# Mutating a nanobody against a DUF4251 domain-containing protein

The target was a DUF4251 domain-containing protein from Alistipes: MKRFLLSLFALCGAVAAATAQEEPLKLPEPEFIGQTLAVLPDDTTEQLVQESLTPRHRSSTGQKLFGIGRDHIEEMTLNGTQARNRFRKDDGIAFIVRVPDNGIDPMSVISVFRFKVKKKKRVAEYASVGTFGDRQRNTLERQPFTSRRFGVSSYLIVLRDVEPGEYGITVDALGSLNVSTFGVDE

The starting nanobody, numbered sequentially rather than by an antibody scheme, was: QVQLVESGGRLVQTGGSLRLSCAASGDTDMLFYMGWFRQAPGKEREFVAAINLIFNKLYYADSVAGRFTISRDNAKNTVALQMNSLKPEDTAIYYCAASDEYDSPRGMDYWGQGTQVTVSS

This is the structural model for those sequences.
Amino acid sequence: MKRFLLSLFALCGAVAAATAQEEPLKLPEPEFIGQTLAVLPDDTTEQLVQESLTPRHRSSTGQKLFGIGRDHIEEMTLNGTQARNRFRKDDGIAFIVRVPDNGIDPMSVISVFRFKVKKKKRVAEYASVGTFGDRQRNTLERQPFTSRRFGVSSYLIVLRDVEPGEYGITVDALGSLNVSTFGVDE
Amino acid sequence: QVQLVESGGRLVQTGGSLRLSCAASGDTDMLFYMGWFRQAPGKEREFVAAINLIFNKLYYADSVAGRFTISRDNAKNTVALQMNSLKPEDTAIYYCAASDEYDSPRGMDYWGQGTQVTVSS
Repeated sequence: MKRFLLSLFALCGAVAAATAQEEPLKLPEPEFIGQTLAVLPDDTTEQLVQESLTPRHRSSTGQKLFGIGRDHIEEMTLNGTQARNRFRKDDGIAFIVRVPDNGIDPMSVISVFRFKVKKKKRVAEYASVGTFGDRQRNTLERQPFTSRRFGVSSYLIVLRDVEPGEYGITVDALGSLNVSTFGVDE
Repeated sequence: QVQLVESGGRLVQTGGSLRLSCAASGDTDMLFYMGWFRQAPGKEREFVAAINLIFNKLYYADSVAGRFTISRDNAKNTVALQMNSLKPEDTAIYYCAASDEYDSPRGMDYWGQGTQVTVSS
């Protein structure tokens, strides 16, 4: 019997007695690197749907007003305007993200970003070239999060100041176009 | 690095009420749980109540369920324990505790100094 369970013998059913201290031990890591599980209030998990991003280069010539604006835009797109997995803004929003090595700074391997919803698609801009030839990279609308190591090769992340919208999570070290998606509602 | 400071412990009569407070300071954004434990003389420290700081889910020991209420003031990084219908067996030192590890039940990582609650007959 594990040491922690012995402290619970005075309580009526071990599960209820162990709630604050025991339940985190029961949450799984995602089965494969690059997958994401949402943590639910009942201490269960639900896997986020992964979708395949389509790279797109777009000219913004119609958006130039008075010679000012972005000439070229690099985008990633998804079909449809809403993710399948949905969470409320005012509920806590937390994920377990499986990464290659949870000894690496999570800010360097995990990206959480917001899509813009356009013409029945979700669109994420990640690079552009301006009217004066300036190139901007990493122009994703990033969502702040806090993180802690979880299990063997995961991070538990908690979103901060999240707004309603459509979001993606990527593991940058994979070099793939797969994104775990979720939506946030009021 | 998180510091926890309890307040509110005092002498009360059986059947009375008392509110304990715990103020957290430091890297409080990394906390997943805050809660209360108590230790009576000659006994082991025991769980009283906790709150999951992500989902605001509340947990109670059976011995206090229905009598004690844990709550959180997000604006002040304060967790409170409202204790009603107090009994002599509730007499103990009450400790605030916090965890920054979601999956470690041994990981109440931070402890306050304790505040004495005494319930007289």

Every structure and binding effect described here was computed, and none was measured.

## 1. Phenylalanine 55 to leucine

The binder's Phe55, in CDR2, lay against target residues Val39, Leu40, Pro41 and Gly92. Predictions suggested that leucine here might render the binder far less potent than the starting design, which remained the incumbent.

The mutant could not be placed reliably on the target. Leucine is also hydrophobic, but it probably could not cover this patch as a flat ring did.

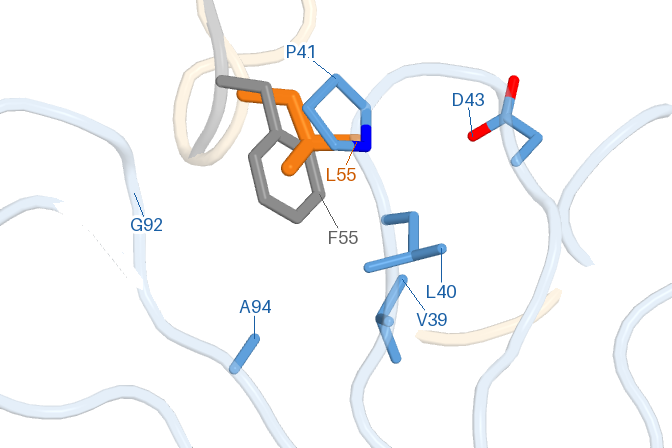
Phenylalanine 55 to leucine, with the old side chain in gray, the new one in orange and target residues, including Val39, Leu40, Pro41 and Gly92, in blue. Dashes in these pictures mark polar contacts in a single prediction; the text goes by what most predictions agree on, which may be fewer bonds.

## 2. Phenylalanine 55 to tryptophan

The same binder ring, beside target Val39 to Pro41, was next enlarged to tryptophan. The predicted consequence was much weaker binding, and Phe55 stayed.

No trustworthy complex emerged. With both a smaller aliphatic residue and a larger aromatic one disfavored, the site seemed to select for phenylalanine's shape.

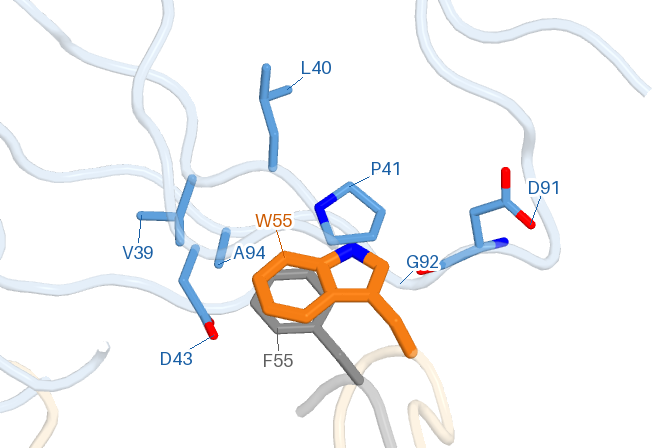
Phenylalanine 55 to tryptophan, near target Val39, Leu40, Pro41 and Gly92.

## 3. Tyrosine 33 to lysine

The binder's Tyr33, in CDR1, had no consistent contact with the target. Modelling lysine in its place indicated impaired binding, so the mutation was dropped.

Lys33 found no steady partner either, but the binder shifted and its Asp29 lost a salt bridge to target Arg160. The tyrosine may have supported the binding loops from outside the interface.

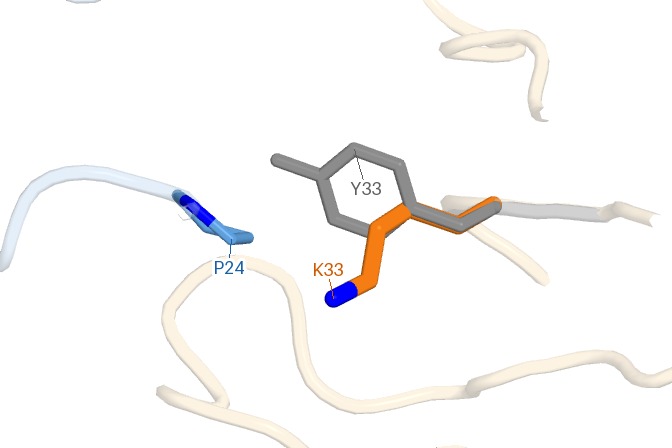
Tyrosine 33 to lysine, shown with target Pro24.

## 4. Isoleucine 54 to alanine

Ile54, in the binder's CDR2, nestled against target Gly92, Ala94 and Val158. When it was cut back to alanine, predicted affinity fell steeply, and the incumbent stood.

The mutant's position on the target was uncertain. These target residues are small and nonpolar, so the binder probably had to supply the bulk needed to fill the space above them.

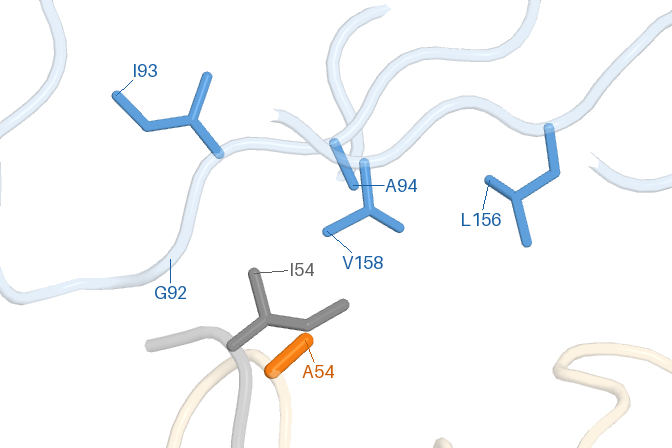
Isoleucine 54 to alanine, near target Gly92, Ala94 and Val158.

## 5. Proline 105 to threonine

The binder's Pro105, in CDR3, rested on target Glu22 and Leu25. Threonine was expected to leave the binder far less potent than the incumbent, and proline was retained.

No dependable binding mode was found. Proline restricts the backbone and offers a nonpolar ring, so its replacement may have cost both loop shape and packing.

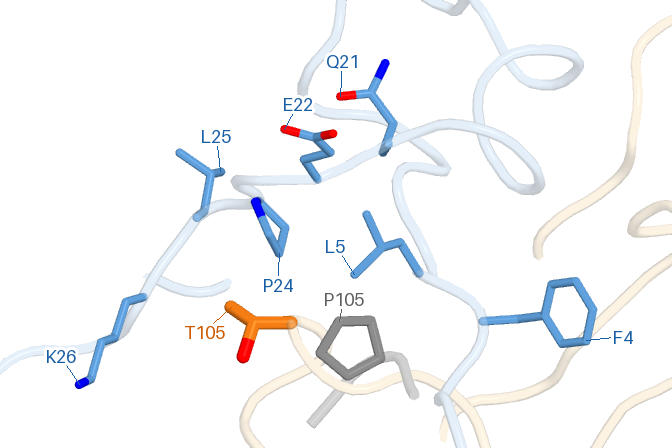
Proline 105 to threonine, near target Glu22, Pro24 and Leu25.

## 6. Aspartate 29 to tryptophan

Asp29, in the binder's CDR1, formed a salt bridge with target Arg160. Here it was tryptophan that was tried, and predicted binding held about level, leaving the incumbent in place.

Trp29 leaned on target Thr146, the binder shifted, and its Trp111 reached target Met1. Either the new packing offset the lost charge pair, or that pair had contributed little.

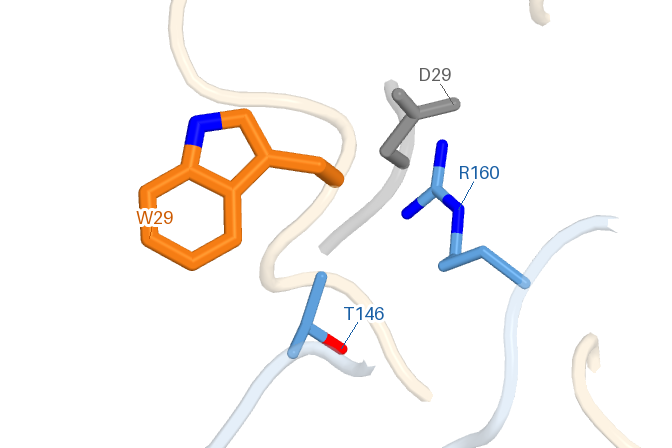
Aspartate 29 to tryptophan, with target Thr146 and Arg160.

## 7. Tyrosine 102 to phenylalanine

The binder's Tyr102, in CDR3, sat among target Leu27, Val39 and Leu156 and hydrogen-bonded to target Asp43. For phenylalanine, the model returned severely impaired binding, and the mutation was discarded.

The complex was too uncertain for contacts to be read. Only the hydroxyl had been removed, suggesting that this group mattered, though not necessarily through that particular hydrogen bond.

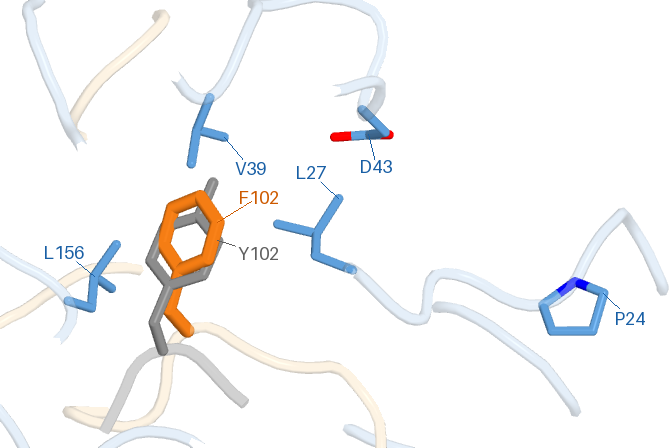
Tyrosine 102 to phenylalanine, among target Leu27, Val39, Asp43 and Leu156.

## 8. Tyrosine 102 to valine

Mutating the binder's Tyr102 to valine removed both the hydroxyl that met target Asp43 and the ring that met the neighboring hydrophobic patch. As a result, computed affinity dropped sharply, and tyrosine stayed.

Again there was no reliable placement. A short, branched side chain presumably could reproduce neither tyrosine's reach nor its polar tip.

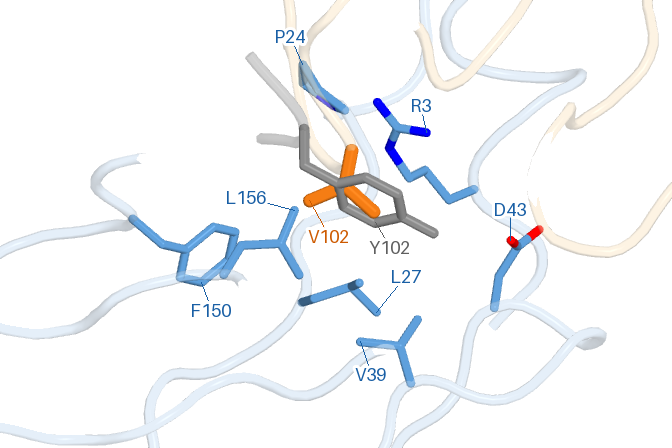
Tyrosine 102 to valine, among target Leu27, Val39, Asp43 and Leu156.

## 9. Serine 104 to valine

Ser104, in the binder's CDR3, made no lasting contact with the target. The calculations suggested that valine might make the binder far less potent, so the starting design remained the incumbent.

The mutant settled into no convincing complex, and lost contacts could not explain why. Valine branches close to the backbone and may have hindered the conformation this loop needed.

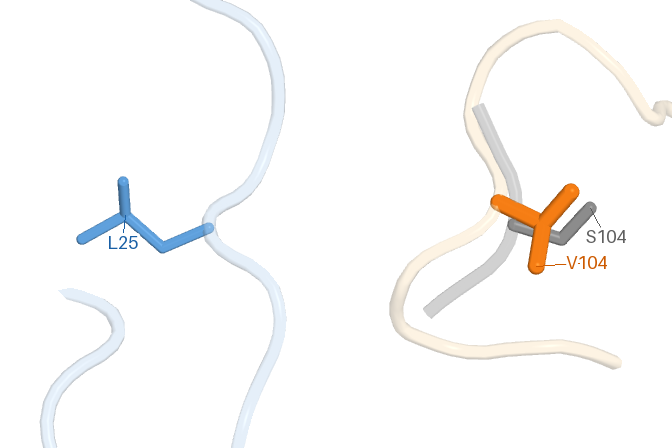
Serine 104 to valine, shown with target Leu25.

## 10. Arginine 106 to leucine

The binder's Arg106, in CDR3, only grazed target Lys2, Arg3 and Phe4. The consequence of leucine here was improved predicted binding, and this design became the incumbent.

The binder shifted, yet Leu106 gained no consistent partner, so direct packing did not explain the gain. Removing a positive charge near the target's Lys2 and Arg3 may have relieved repulsion.

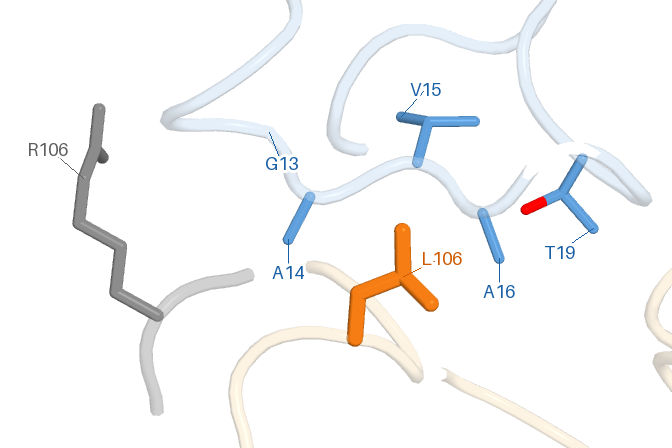
Arginine 106 to leucine, with target Ala14, Val15, Ala16 and Thr19.

## 11. Aspartate 29 to phenylalanine

In the new incumbent, the binder's Asp29 merely brushed target Thr146 and Arg160. Modelling phenylalanine there gave essentially unaltered binding, and aspartate was kept.

Phe29 touched the same residues just as lightly. The binder moved, bringing its Asp103 against target Phe150 and its Pro105 against target Leu25, without net benefit. Like the tryptophan result, this suggested that position 29 was peripheral.

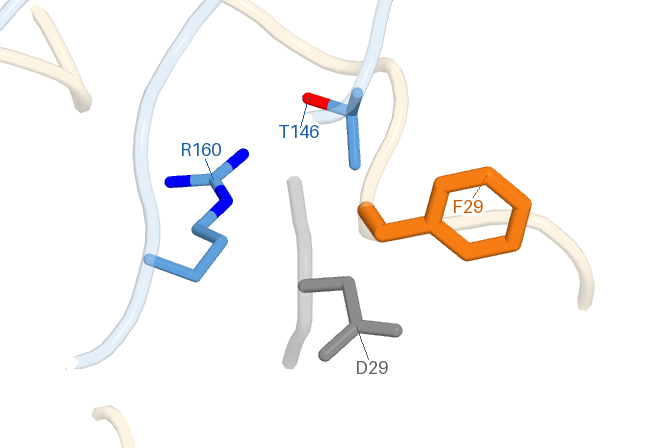
Aspartate 29 to phenylalanine, with target Thr146 and Arg160.

## 12. Glycine 107 to tyrosine

Gly107, in the binder's CDR3, had no regular partner on the target. With tyrosine in its place, predicted affinity increased, and Tyr107 joined Leu106 in the incumbent.

The binder repositioned, and the new ring lay against target Pro24. Aromatic rings pair well with proline, so the gain plausibly came from covering a surface that glycine could not reach.

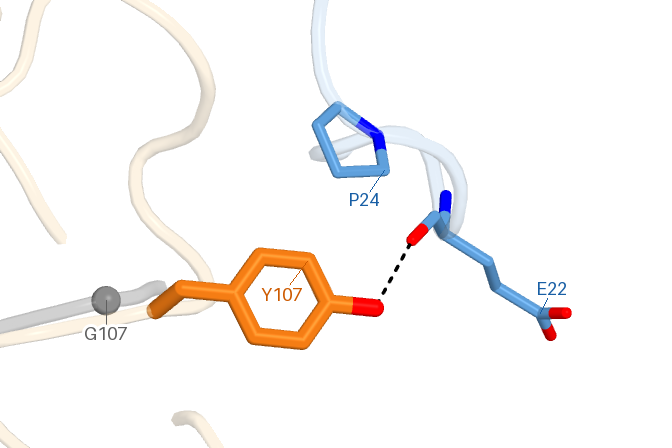
Glycine 107 to tyrosine, beside target Glu22 and Pro24.

## 13. Serine 104 to glycine

The binder's Ser104 now made glancing contact with target Pro24. Glycine was predicted to render the binder more potent than the incumbent, and it was carried forward with Leu106 and Tyr107.

Gly104 only skimmed target Leu25. Elsewhere, the binder's Tyr107 gained contact with target Glu23, while its Tyr102 lost the hydrogen bond to target Asp43. Glycine's backbone freedom may have let the loop settle more comfortably, which would also fit valine's poor showing.

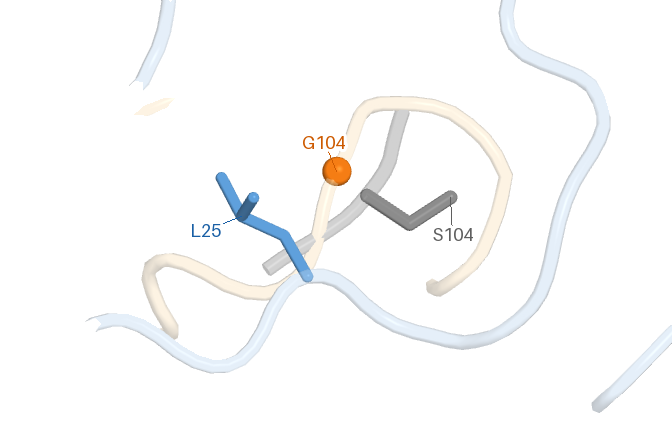
Serine 104 to glycine, beside target Leu25.

## 14. Leucine 106 to methionine

By now the binder's Leu106 rested on target Ala20. It was methionine that replaced it in this design, and modelled binding held roughly steady, so leucine stayed.

Met106 kept no stable contact, while the binder's Asp103 came against target Pro24. This fitted the idea that shedding arginine mattered more than any particular packing at position 106.

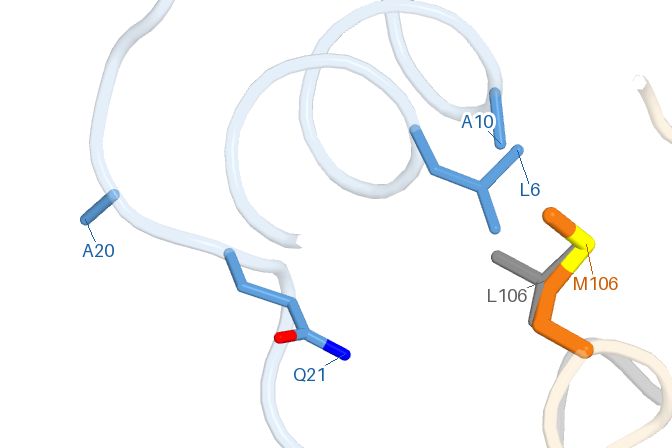
Leucine 106 to methionine, with target Leu6, Ala10, Ala20 and Gln21.

## 15. Tyrosine 102 to phenylalanine in the altered loop

The binder's Tyr102 now contacted target Leu25, Leu27, Val39 and Leu156, without its earlier hydrogen bond. The model's output for phenylalanine in this setting was greatly impaired binding, and tyrosine was retained.

Phe102 touched all the same residues, so the contacts did not explain the loss. The hydroxyl appeared to matter in both backgrounds, even when it had no evident partner on the target.

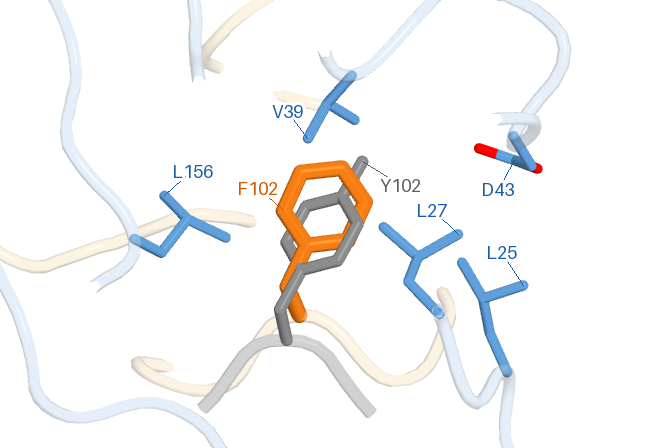
Tyrosine 102 to phenylalanine, among target Leu25, Leu27, Val39, Asp43 and Leu156.

## 16. Aspartate 103 to serine

The backbone of Asp103, in the binder's CDR3, hydrogen-bonded to the backbone of target Leu25. After mutation to serine, computed affinity was about the same, and the incumbent stood.

Ser103 preserved that bond. An interaction between main chains does not directly involve the side chain, which probably explained the tolerance.

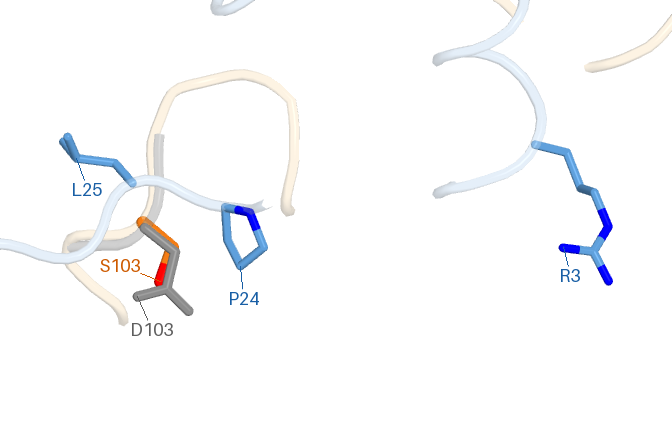
Aspartate 103 to serine, with target Arg3, Pro24 and Leu25.

## 17. Aspartate 100 to tyrosine

Asp100, in the binder's CDR3, engaged target Arg148 through a salt bridge, packing and a backbone hydrogen bond. Tyrosine was expected to leave the binder about equally potent, and it was not adopted.

Tyr100 gave up the salt bridge but kept the other interactions, and the binder's Tyr102 regained its hydrogen bond to target Asp43. That bond, or the ring's contact with arginine, may have compensated for the lost charge.

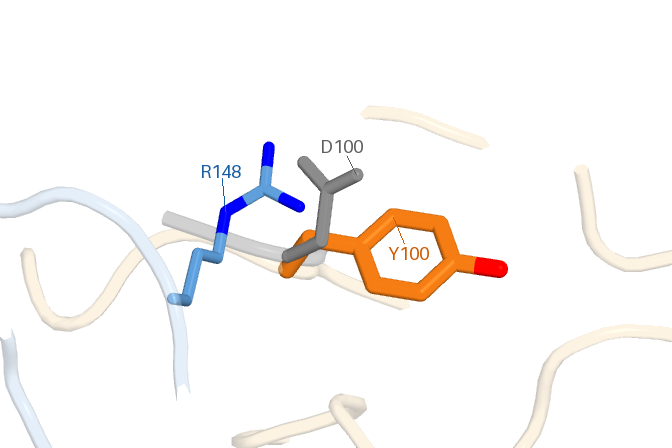
Aspartate 100 to tyrosine, beside target Arg148.

## 18. Glutamate 101 to aspartate

The binder's Glu101, in CDR3, also formed a salt bridge with target Arg148. Shortening it to aspartate had little consequence for predicted binding, and glutamate stayed.

Asp101 maintained the bridge, suggesting that the long, flexible arginine could accommodate either acid.

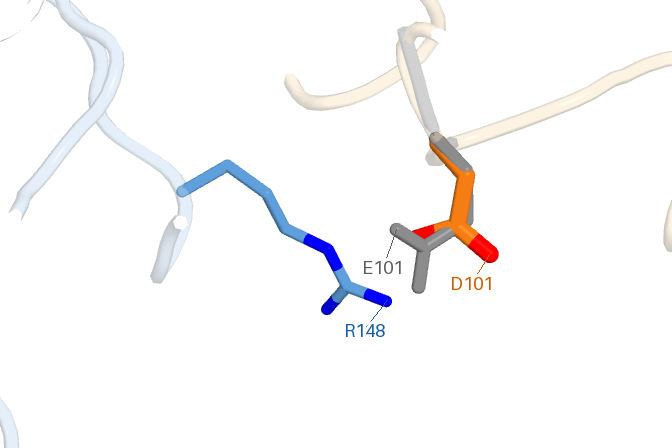
Glutamate 101 to aspartate, beside target Arg148.

## The resulting design and the target's preferences

The best design combined serine 104 to glycine, arginine 106 to leucine and glycine 107 to tyrosine, all in CDR3. It was predicted to bind far better than the starting nanobody, and its interface was modelled with confidence.

Its sequence was: QVQLVESGGRLVQTGGSLRLSCAASGDTDMLFYMGWFRQAPGKEREFVAAINLIFNKLYYADSVAGRFTISRDNAKNTVALQMNSLKPEDTAIYYCAASDEYDGPLYMDYWGQGTQVTVSS

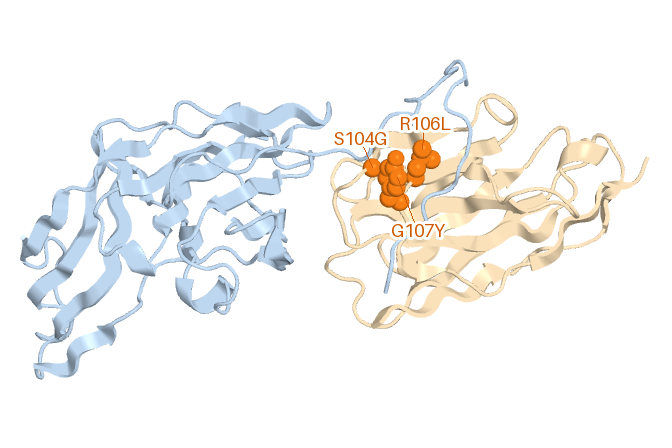
The whole final complex, with the target in pale blue, the binder in pale orange and the mutated side chains as orange spheres.

In this complex, the binder's Met30 and Phe32 lay against the target strand bearing Arg148. Binder residues Leu58, Tyr59, Tyr60, Pro105 and Leu106 met the target loop around Ala17 to Ala20. The binder's Tyr107 covered target Glu23 and Pro24 and hydrogen-bonded to the backbone of target Glu22.

The predictions favored a binder built around closely fitted hydrophobic contacts: Ile54 for bulk over target Gly92, Ala94 and Val158, Phe55 for its ring against target Val39 to Pro41, and Tyr102, hydroxyl included, on the patch around target Leu27 and Leu156. Further along CDR3, they favored glycine at 104, proline at 105, an uncharged hydrophobic residue at 106 and tyrosine at 107. Binder positions 29, 100, 101 and 103 accepted the replacements tried, though the backbone bonds and an acidic partner for target Arg148 were preserved where tested.

In the binder, the predictions argued against shrinking Ile54, resizing Phe55, removing the hydroxyl of Tyr102, or placing lysine at 33, valine at 104, threonine at 105 or arginine at 106.